# Shaping an antibody against a Rop-like protein

The target was a Rop-like family nitrogen fixation protein from Hyphomicrobiales: MATNDDVTRKEQAFSAAARRFPLAELAIRRLMGRSEDFCDLCADLADAERALAGVPDKTVAHWEERKREWQELIDHIVSEVAEALAKSEGRGPGSTG

The starting binder was an antibody Fv: VH: QVQLVQSGAEVKKPGASVKVSCKASGYRFTHYGIHWVRQAPGQGLEWMGYISPFNGDTKYAQNFQDRVTMTRDTSISTAYMELSRLRSDDTAVYYCARVLAPSALTELGYWGQGTTVTVSS VL: DIVMSQSPSSLSASVGDRVTITCKSSQSLGPDYDGKISLAWYQQKPGKSPKLLIYWASSRASGVPDRFSGSGSGTDFTLTISSLQPEDFATYYCQQSDYLVTFGQGTKLEIK

This is the structural model for those sequences.
């Protein structure tokens, strides 16, 4: 049985993925329902987005570098989510299938 | 469960190089930074640098910039630290450590068991 | 580089004592928009790898007993053990990660 923290984590994970792939909400729900690995992937996306949002807007060199690092990680995770959704709909990497 | 398992102890002569491995399991390797920290006998912790496994980007402590190389092989979830031009004061235990969260740089929540490197003439 | 200075270098204390270890940074460790300060504390027992105790200056890591607490802001940070236990014999390190990473020199705690 899932705990309250688990439910909140999964809701945040879903929201993060759905913001990036709004036309795939049903696919996201179905894949999260059958894959804990995909739930973890979406949770990592949510975590990285929260970290980026926490970085101050000020133009101090180490804050600017930190923003870039978080954005690069987010882009990487978004590509992994896209790949997972494509595989769940019968598509593999490289667009055949 | 998260595990970091390091390669075995090494004995080296001054001027040689050493390459320590850190095999990760139990998580998505590309999402979490890997740091390297060393500890000379009887001394404190000294940060050497980190690597971002998804793209291989590195940052090194100033004292190690010209001698350290950190790499990884994502196909086997393994990070590497190579230290060249070894001196006797490089004798230490070398640790790999994983950050606590994907976005974290620094909260080193999971540590390898350490690899003893002894440099002696 | 941000220098982290710990004090004391070592101390001896009895079971049940309250212990405070301090750490000073050479620059202010500014909070992010969420109020998080990139300051951590580690415990290391002889022959073992370090263990994360406190992160973000005051958050306890999973499984760390309530007797450990962290506090501070700006340049001044403390680790407090409210009632020392025999298993708390160890060396303690602070760590900043506001810019790159540096550790304090360590504080060796001996229990008598």
């Amino acid at each position: 049985m899932a705990t309250n923290d688990d439910v909140t984590r999964k809701e945040q994970a879903f929201s993060a993925a759905a913001r990036r792939f709004p036309l795939a909400e049903l696919a996201i729900r179905r894949l999260m329902g059958r894959s804990e690995d995909f739930c973890d992937l979406c949770a990592d996306l949510a975590d990285a987005e929260r970290a980026l949002a926490g970085v101050p807007d000020k133009t101090v060199a180490h804050w600017e570098e930190r923003k870039r690092e978080w954005q690069e990680l987010i882009d990487h995770i978004v590509s992994e989510v896209a790949e997972a959704l494509a595989k769940s709909e019968g598509r593999g990497p490289g667009s055949t299938g | 469960q998260v595990q970091l398992v390091q390669s075995g102890a090494e004995v080296k002569k001054p001027g040689a190089s050493v390459k320590v491995s850190c095999k990760a399991s139990g998580y998505r390797f590309t999402h979490y930074g890997i740091h390297w920290v060393r500890q000379a006998p009887g001394q404190g912790l000294e940060w050497m640098g980190y690597i971002s496994p998804f793209n291989g980007d590195t940052k090194y402590a100033q004292n190690f910039q010209d001698r350290v190389t950190m790499t990884r092989d994502t196909s086997i979830s393994t990070a590497y630290m190579e230290l060249s031009r070894l001196r006797s004061d490089d004798t230490a235990v070398y640790y790999c450590a994983r950050v606590l969260a994907p976005s974290a740089l620094t909260e080193l929540g999971y540590w390898g068991q350490g690899t003893t490197v002894t440099v002696s003439s | 580089d941000i220098v982290m200075s710990q004090s004391p270098s070592s101390l001896s204390a009895s079971v049940g004592d309250r212990v405070t270890i301090t750490c000073k940074s050479s620059q202010s460790l500014g909070p992010d928009y969420d109020g998080k300060i990139s300051l951590a504390w580690y415990q290391q027992k002889p022959g073992k790898s370090p263990k994360l105790l406190i992160y973000w200056a005051s958050s306890r890591a999973s499984g760390v007993p309530d007797r450990f607490s962290g506090s501070g802001s700006g340049t001044d940070f403390t680790l407090t053990i409210s009632s020392l236990q025999p298993e708390d014999f160890a060396t303690y390190y602070c760590q900043q990660s506001d810019y790159l990473v540096t550790f304090g020199q360590g504080t060796k705690l001996e229990i008598k």

The site was mostly helical and acidic, with D37, D44, D47, E69 and E80 surrounding the nonpolar L41, W70, L73 and I77. The light chain faced H62, W63, R66 and the loop around G54.

All structures and binding changes here were computed by a structure prediction model, not measured. Binder residues are marked heavy or light, the rest are the target's, and numbering is sequential along each chain.

## The target's loop and acidic helices

The first mutant carried light Y33→F. The tyrosine had lain along G54 through D57, hydrogen bonding to the backbone at both ends. Engineered into the starting design, the mutation preserved predicted binding. Phenylalanine lost those bonds but covered G54, V55, P56 and W63, which may have compensated. It was not kept.

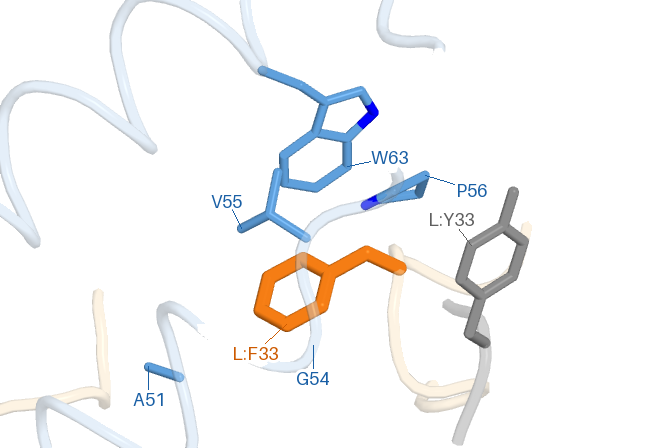
Light Y33→F near G54, P56 and W63, with the old side chain gray, the new one orange and target residues blue. Dashes in these pictures mark polar contacts in a single prediction; the discussion ignores those that don't recur across predictions.

Next, the same light Y33→F came with heavy A104→K, replacing an alanine that grazed W70. With both, the modelled association seemed to hold. The phenylalanine sat as before, and the lysine found no lasting partner despite the acidic site. Neither was kept.

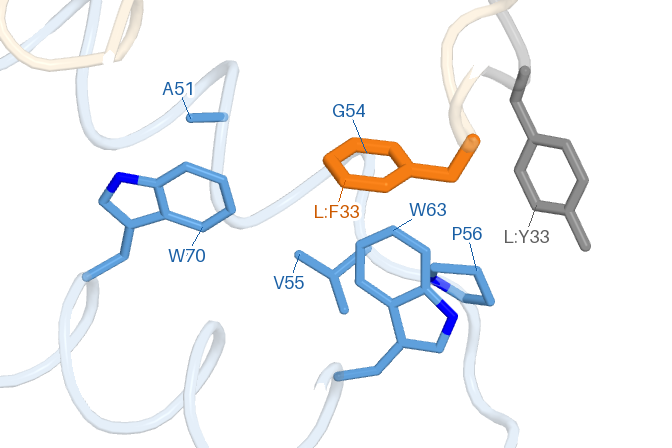
Light Y33→F beside V55, P56, W63 and W70.

Heavy H31→N replaced a histidine that hydrogen bonded to D44 and E80 and leaned on I77. Once it was introduced, the antibody became a far weaker predicted binder. No reliable pose emerged, but asparagine was probably too short to bridge those acids.

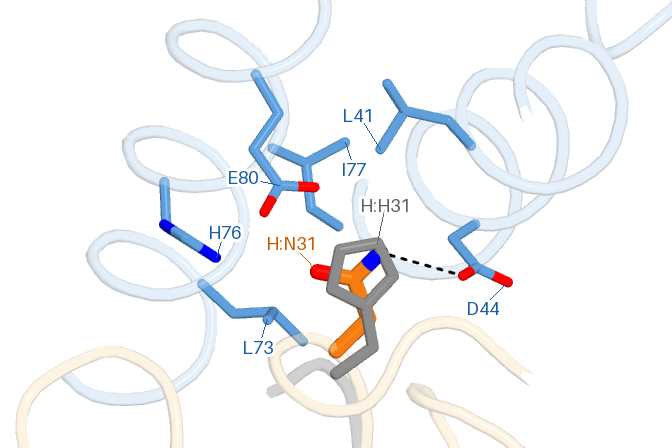
Heavy H31→N among D44, I77 and E80.

Light S38→Y enlarged a serine with no stable target contact. In the running best, this mutation left computed binding about the same and was set aside. Tyrosine found no partner either, while light Y33 lost its bonds to the loop backbone.

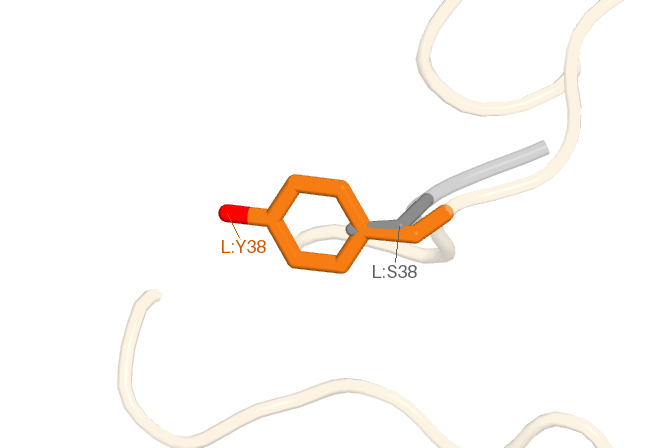
Light S38→Y, with no target residue close enough to draw.

Heavy R28→I and light Y33→M replaced an arginine that paired with D37 and rested on L41, along with the tyrosine on the loop. With these, the predicted association seemed to deteriorate. The complex could not be placed with confidence; losing either the charge or the ring may have mattered.

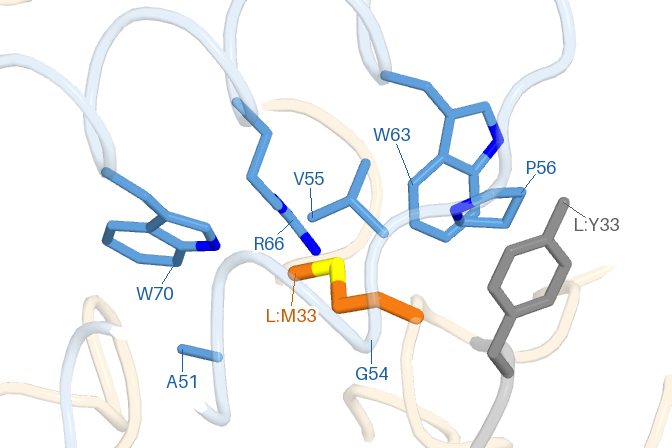
Light Y33→M overlaid on the earlier pose, near G54, V55 and P56.

Heavy R28→P removed the arginine from D37 and L41 with no other change. Once proline was in, the design became a much weaker binder in the prediction. Its pose was uncertain, though proline may have distorted the loop besides giving up the salt bridge.

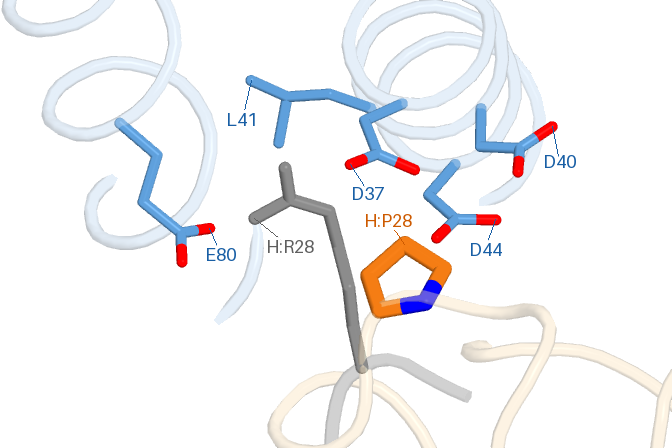
Heavy R28→P near D37, D40 and L41.

## Around W63 and W70

Light G30→P changed a glycine that made no consistent contact. Engineered into the running best, still the starting design, it greatly tightened predicted binding. Proline settled against W63 and may also have stiffened its loop in a useful shape. This mutant became the running best.

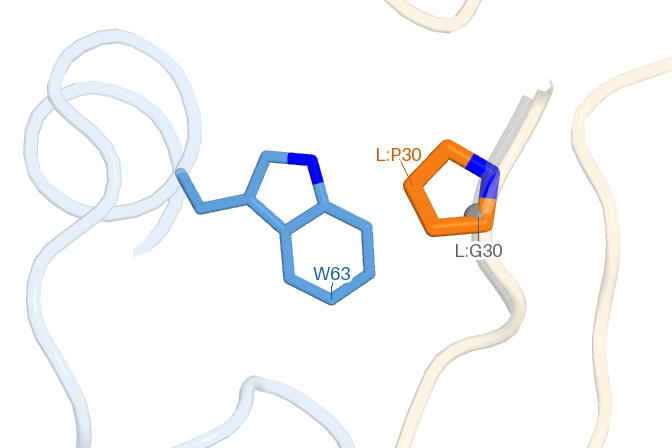
Light G30→P beside W63.

Heavy L105→F replaced a leucine lying against R66 and W70. With phenylalanine, the computed association seemed to hold. The ring touched E69 and W70, apparently an even trade, and leucine stayed.

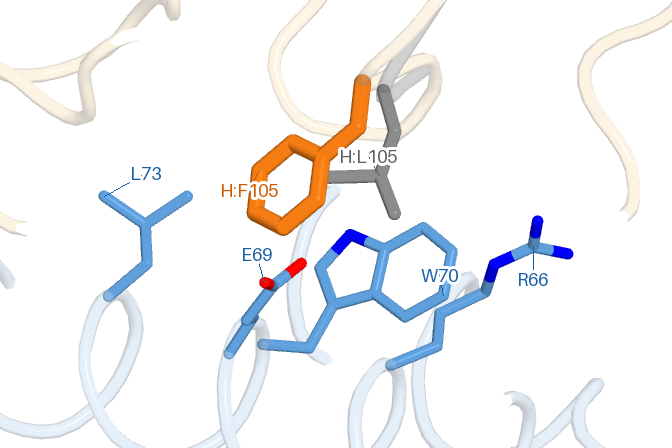
Heavy L105→F among R66, E69 and W70.

## Across the helical face

Heavy R28→N, heavy D57→N and heavy L105→I altered the arginine at D37, an aspartate close to the like-charged E72, and the leucine on R66 and W70. Once they were introduced, the antibody became a weaker predicted binder. Heavy N28 bonded to D44, heavy N57 brushed E69, and heavy I105 kept only R66. Lost packing, including light P30 on W63, may have outweighed any relief from repulsion.

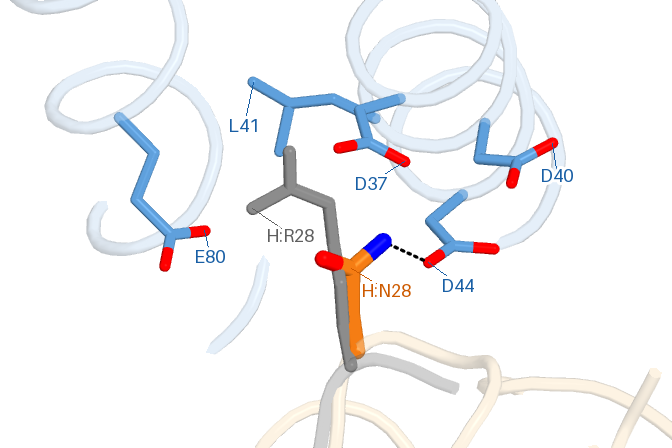
Heavy R28→N near D37, L41 and D44.

Heavy T30→S and heavy Y50→I changed hydrogen bond partners of H76 and E69, respectively. Built into the running best, the pair sharply loosened modelled binding. Serine kept the H76 bond without threonine's packing, isoleucine had no steady partner, and heavy N55 lost its bond to E72. Either mutation could have been responsible.

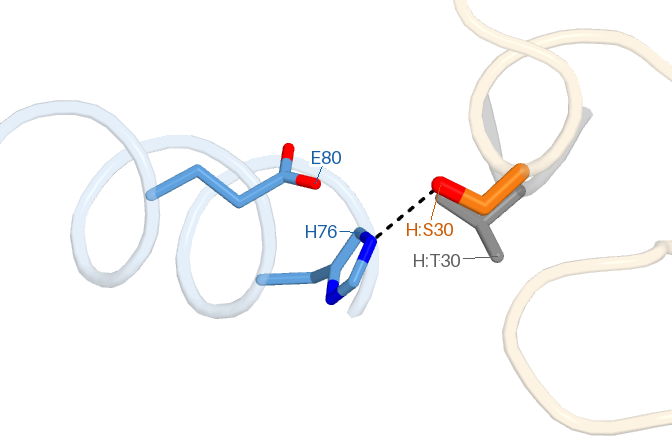
Heavy T30→S beside H76 and E80.

Heavy Y32→R, heavy K59→N and heavy S103→Y replaced polar partners of D44, E65 and D47, in that order. With all three, the predicted association appeared to worsen. Arginine formed a salt bridge with D44, asparagine skimmed E69, and tyrosine lay on W70. These gains perhaps failed to repay the bonds lost at E65 and D47.

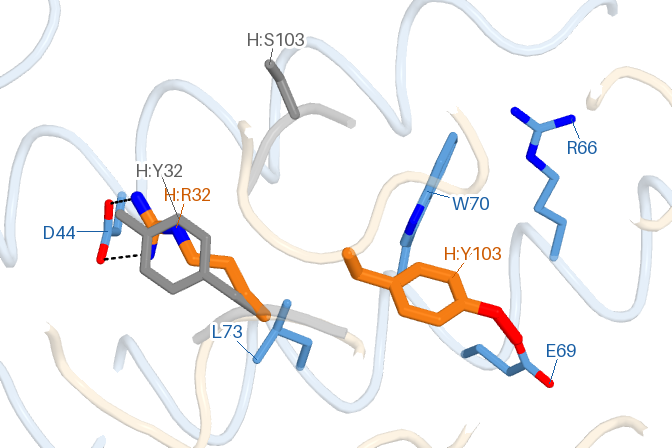
Heavy S103→Y and heavy Y32→R with D44, E69 and W70.

Heavy R28→E, heavy F54→L and light D32→Y changed the arginine at D37, a ring spanning E72, L73 and H76, and an aspartate against G54, P56 and W63. Once these were in, the design became a far weaker computed binder. No dependable pose was found. Glutamate facing an acidic patch and the missing ring were both plausible causes.

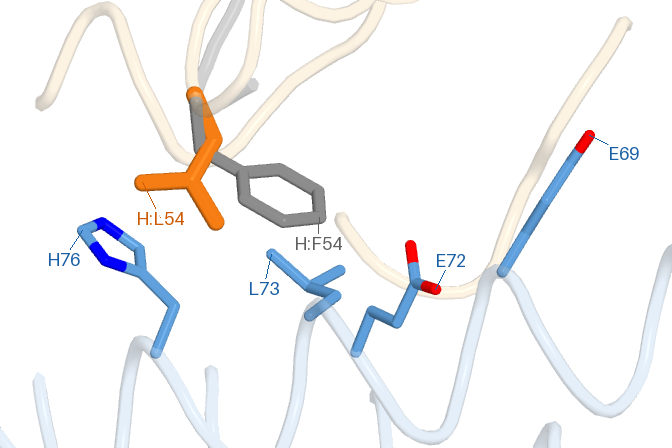
Heavy F54→L overlaid on the earlier pose, near E72, L73 and H76.

## The E69 and D37 patches

Heavy S52→Q and heavy L105→Y replaced a serine with no regular contact and the leucine on R66 and W70. Added to the running best, they tightened predicted binding. Tyrosine retained leucine's packing and both touched and hydrogen bonded to E69, which glutamine only just reached. Since phenylalanine had made little difference, the hydroxyl may have helped, but neither mutation was tested alone. Both were carried forward.

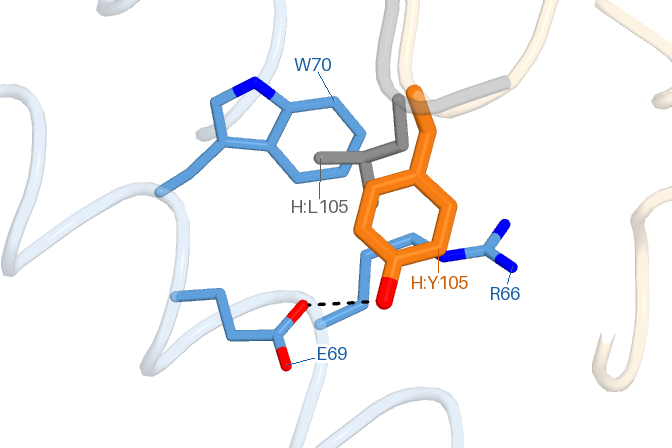
Heavy L105→Y among R66, E69 and W70.

Heavy R28→H came with light P31→G and light D32→Y. The arginine by then paired with D37 and E80, the proline grazed P56 and W63, and the aspartate rested on G54 and W63. With these mutations, the modelled association seemed to improve. Histidine hydrogen bonded to D37 and nestled against D40 and L41, glycine brushed P56, and tyrosine covered G54 and W63. Better fit in these places may have offset heavy Y105 losing E69 and W70. The trio joined the running best, their separate contributions unknown.

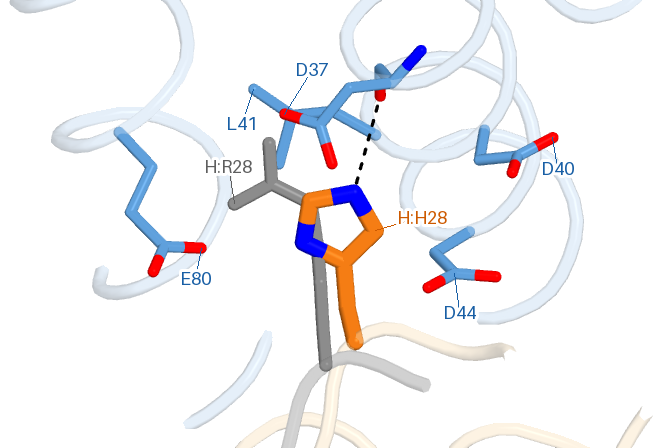
Heavy R28→H near D37, D40 and L41.

## Around D44 and L73

Heavy Y32→E and light S38→P replaced a tyrosine bonded to D44 and a serine now just within reach of W63 and R66. Once both were introduced, the antibody became a weaker predicted binder. Glutamate put a probably repulsive charge beside D44, while proline made no lasting contact and may have disturbed its loop.

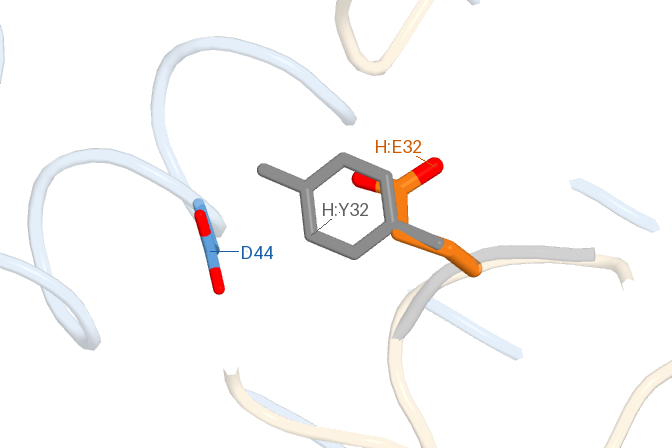
Heavy Y32→E beside D44.

Heavy F54→Q, light S38→Y and light D98→H changed the ring on E72, L73 and H76, that same serine, and an aspartate bonded to W63 and, through its backbone, R66. Engineered into the running best, they greatly loosened computed binding. Glutamine retained only H76, and the other two held no stable contact. Light S38→Y had been tolerated earlier, so suspicion fell on its companions.

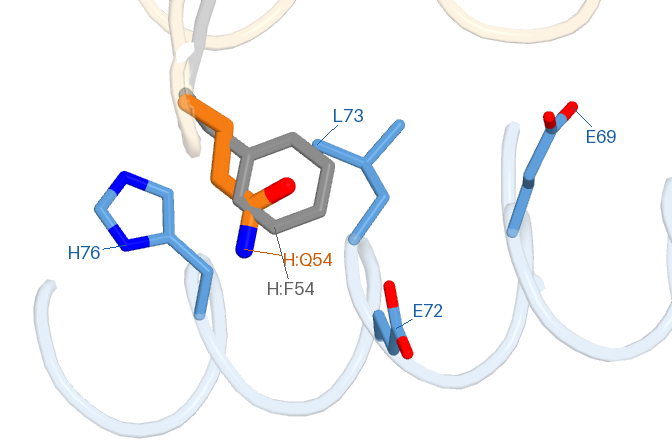
Heavy F54→Q near E72, L73 and H76.

## What this target wants

The best design carried heavy R28→H, S52→Q and L105→Y with light G30→P, P31→G and D32→Y. It had a confidently modelled interface and was predicted to bind far better than the start.

Its sequence was: VH: QVQLVQSGAEVKKPGASVKVSCKASGYHFTHYGIHWVRQAPGQGLEWMGYIQPFNGDTKYAQNFQDRVTMTRDTSISTAYMELSRLRSDDTAVYYCARVLAPSAYTELGYWGQGTTVTVSS VL: DIVMSQSPSSLSASVGDRVTITCKSSQSLPGYYDGKISLAWYQQKPGKSPKLLIYWASSRASGVPDRFSGSGSGTDFTLTISSLQPEDFATYYCQQSDYLVTFGQGTKLEIK

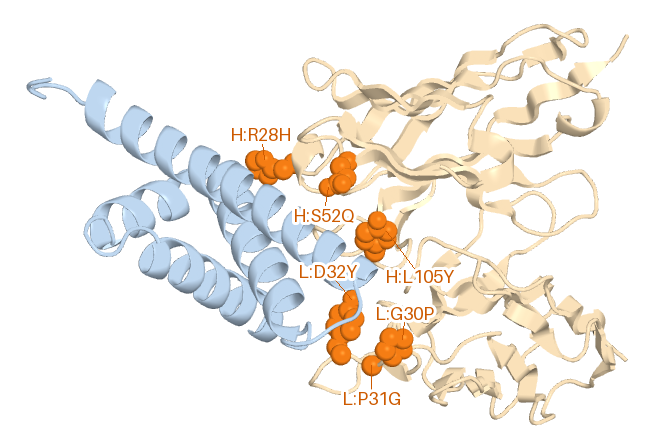
The whole complex, with the target pale blue, the binder pale orange and side chains changed from the start as orange spheres.

The clearest preferences in the predictions were histidine at heavy 31, bridging D44 and E80, and proline at light 30, near W63. Combined mutants also favored histidine or arginine at heavy 28 for D37 and L41, phenylalanine at heavy 54 over L73, and aspartate at light 98 for W63. Tyrosine suited heavy 105 by R66 and light 32 by W63, and heavy T30 and heavy Y50 were best left in place as a pair.

The predictions argued against asparagine at heavy 31 and proline at heavy 28 and, less directly, against acids at heavy 28 or 32. Adding positive charge was not enough on this acidic surface: the favored designs combined hydrogen bonds to its acids with rings against its nonpolar patches.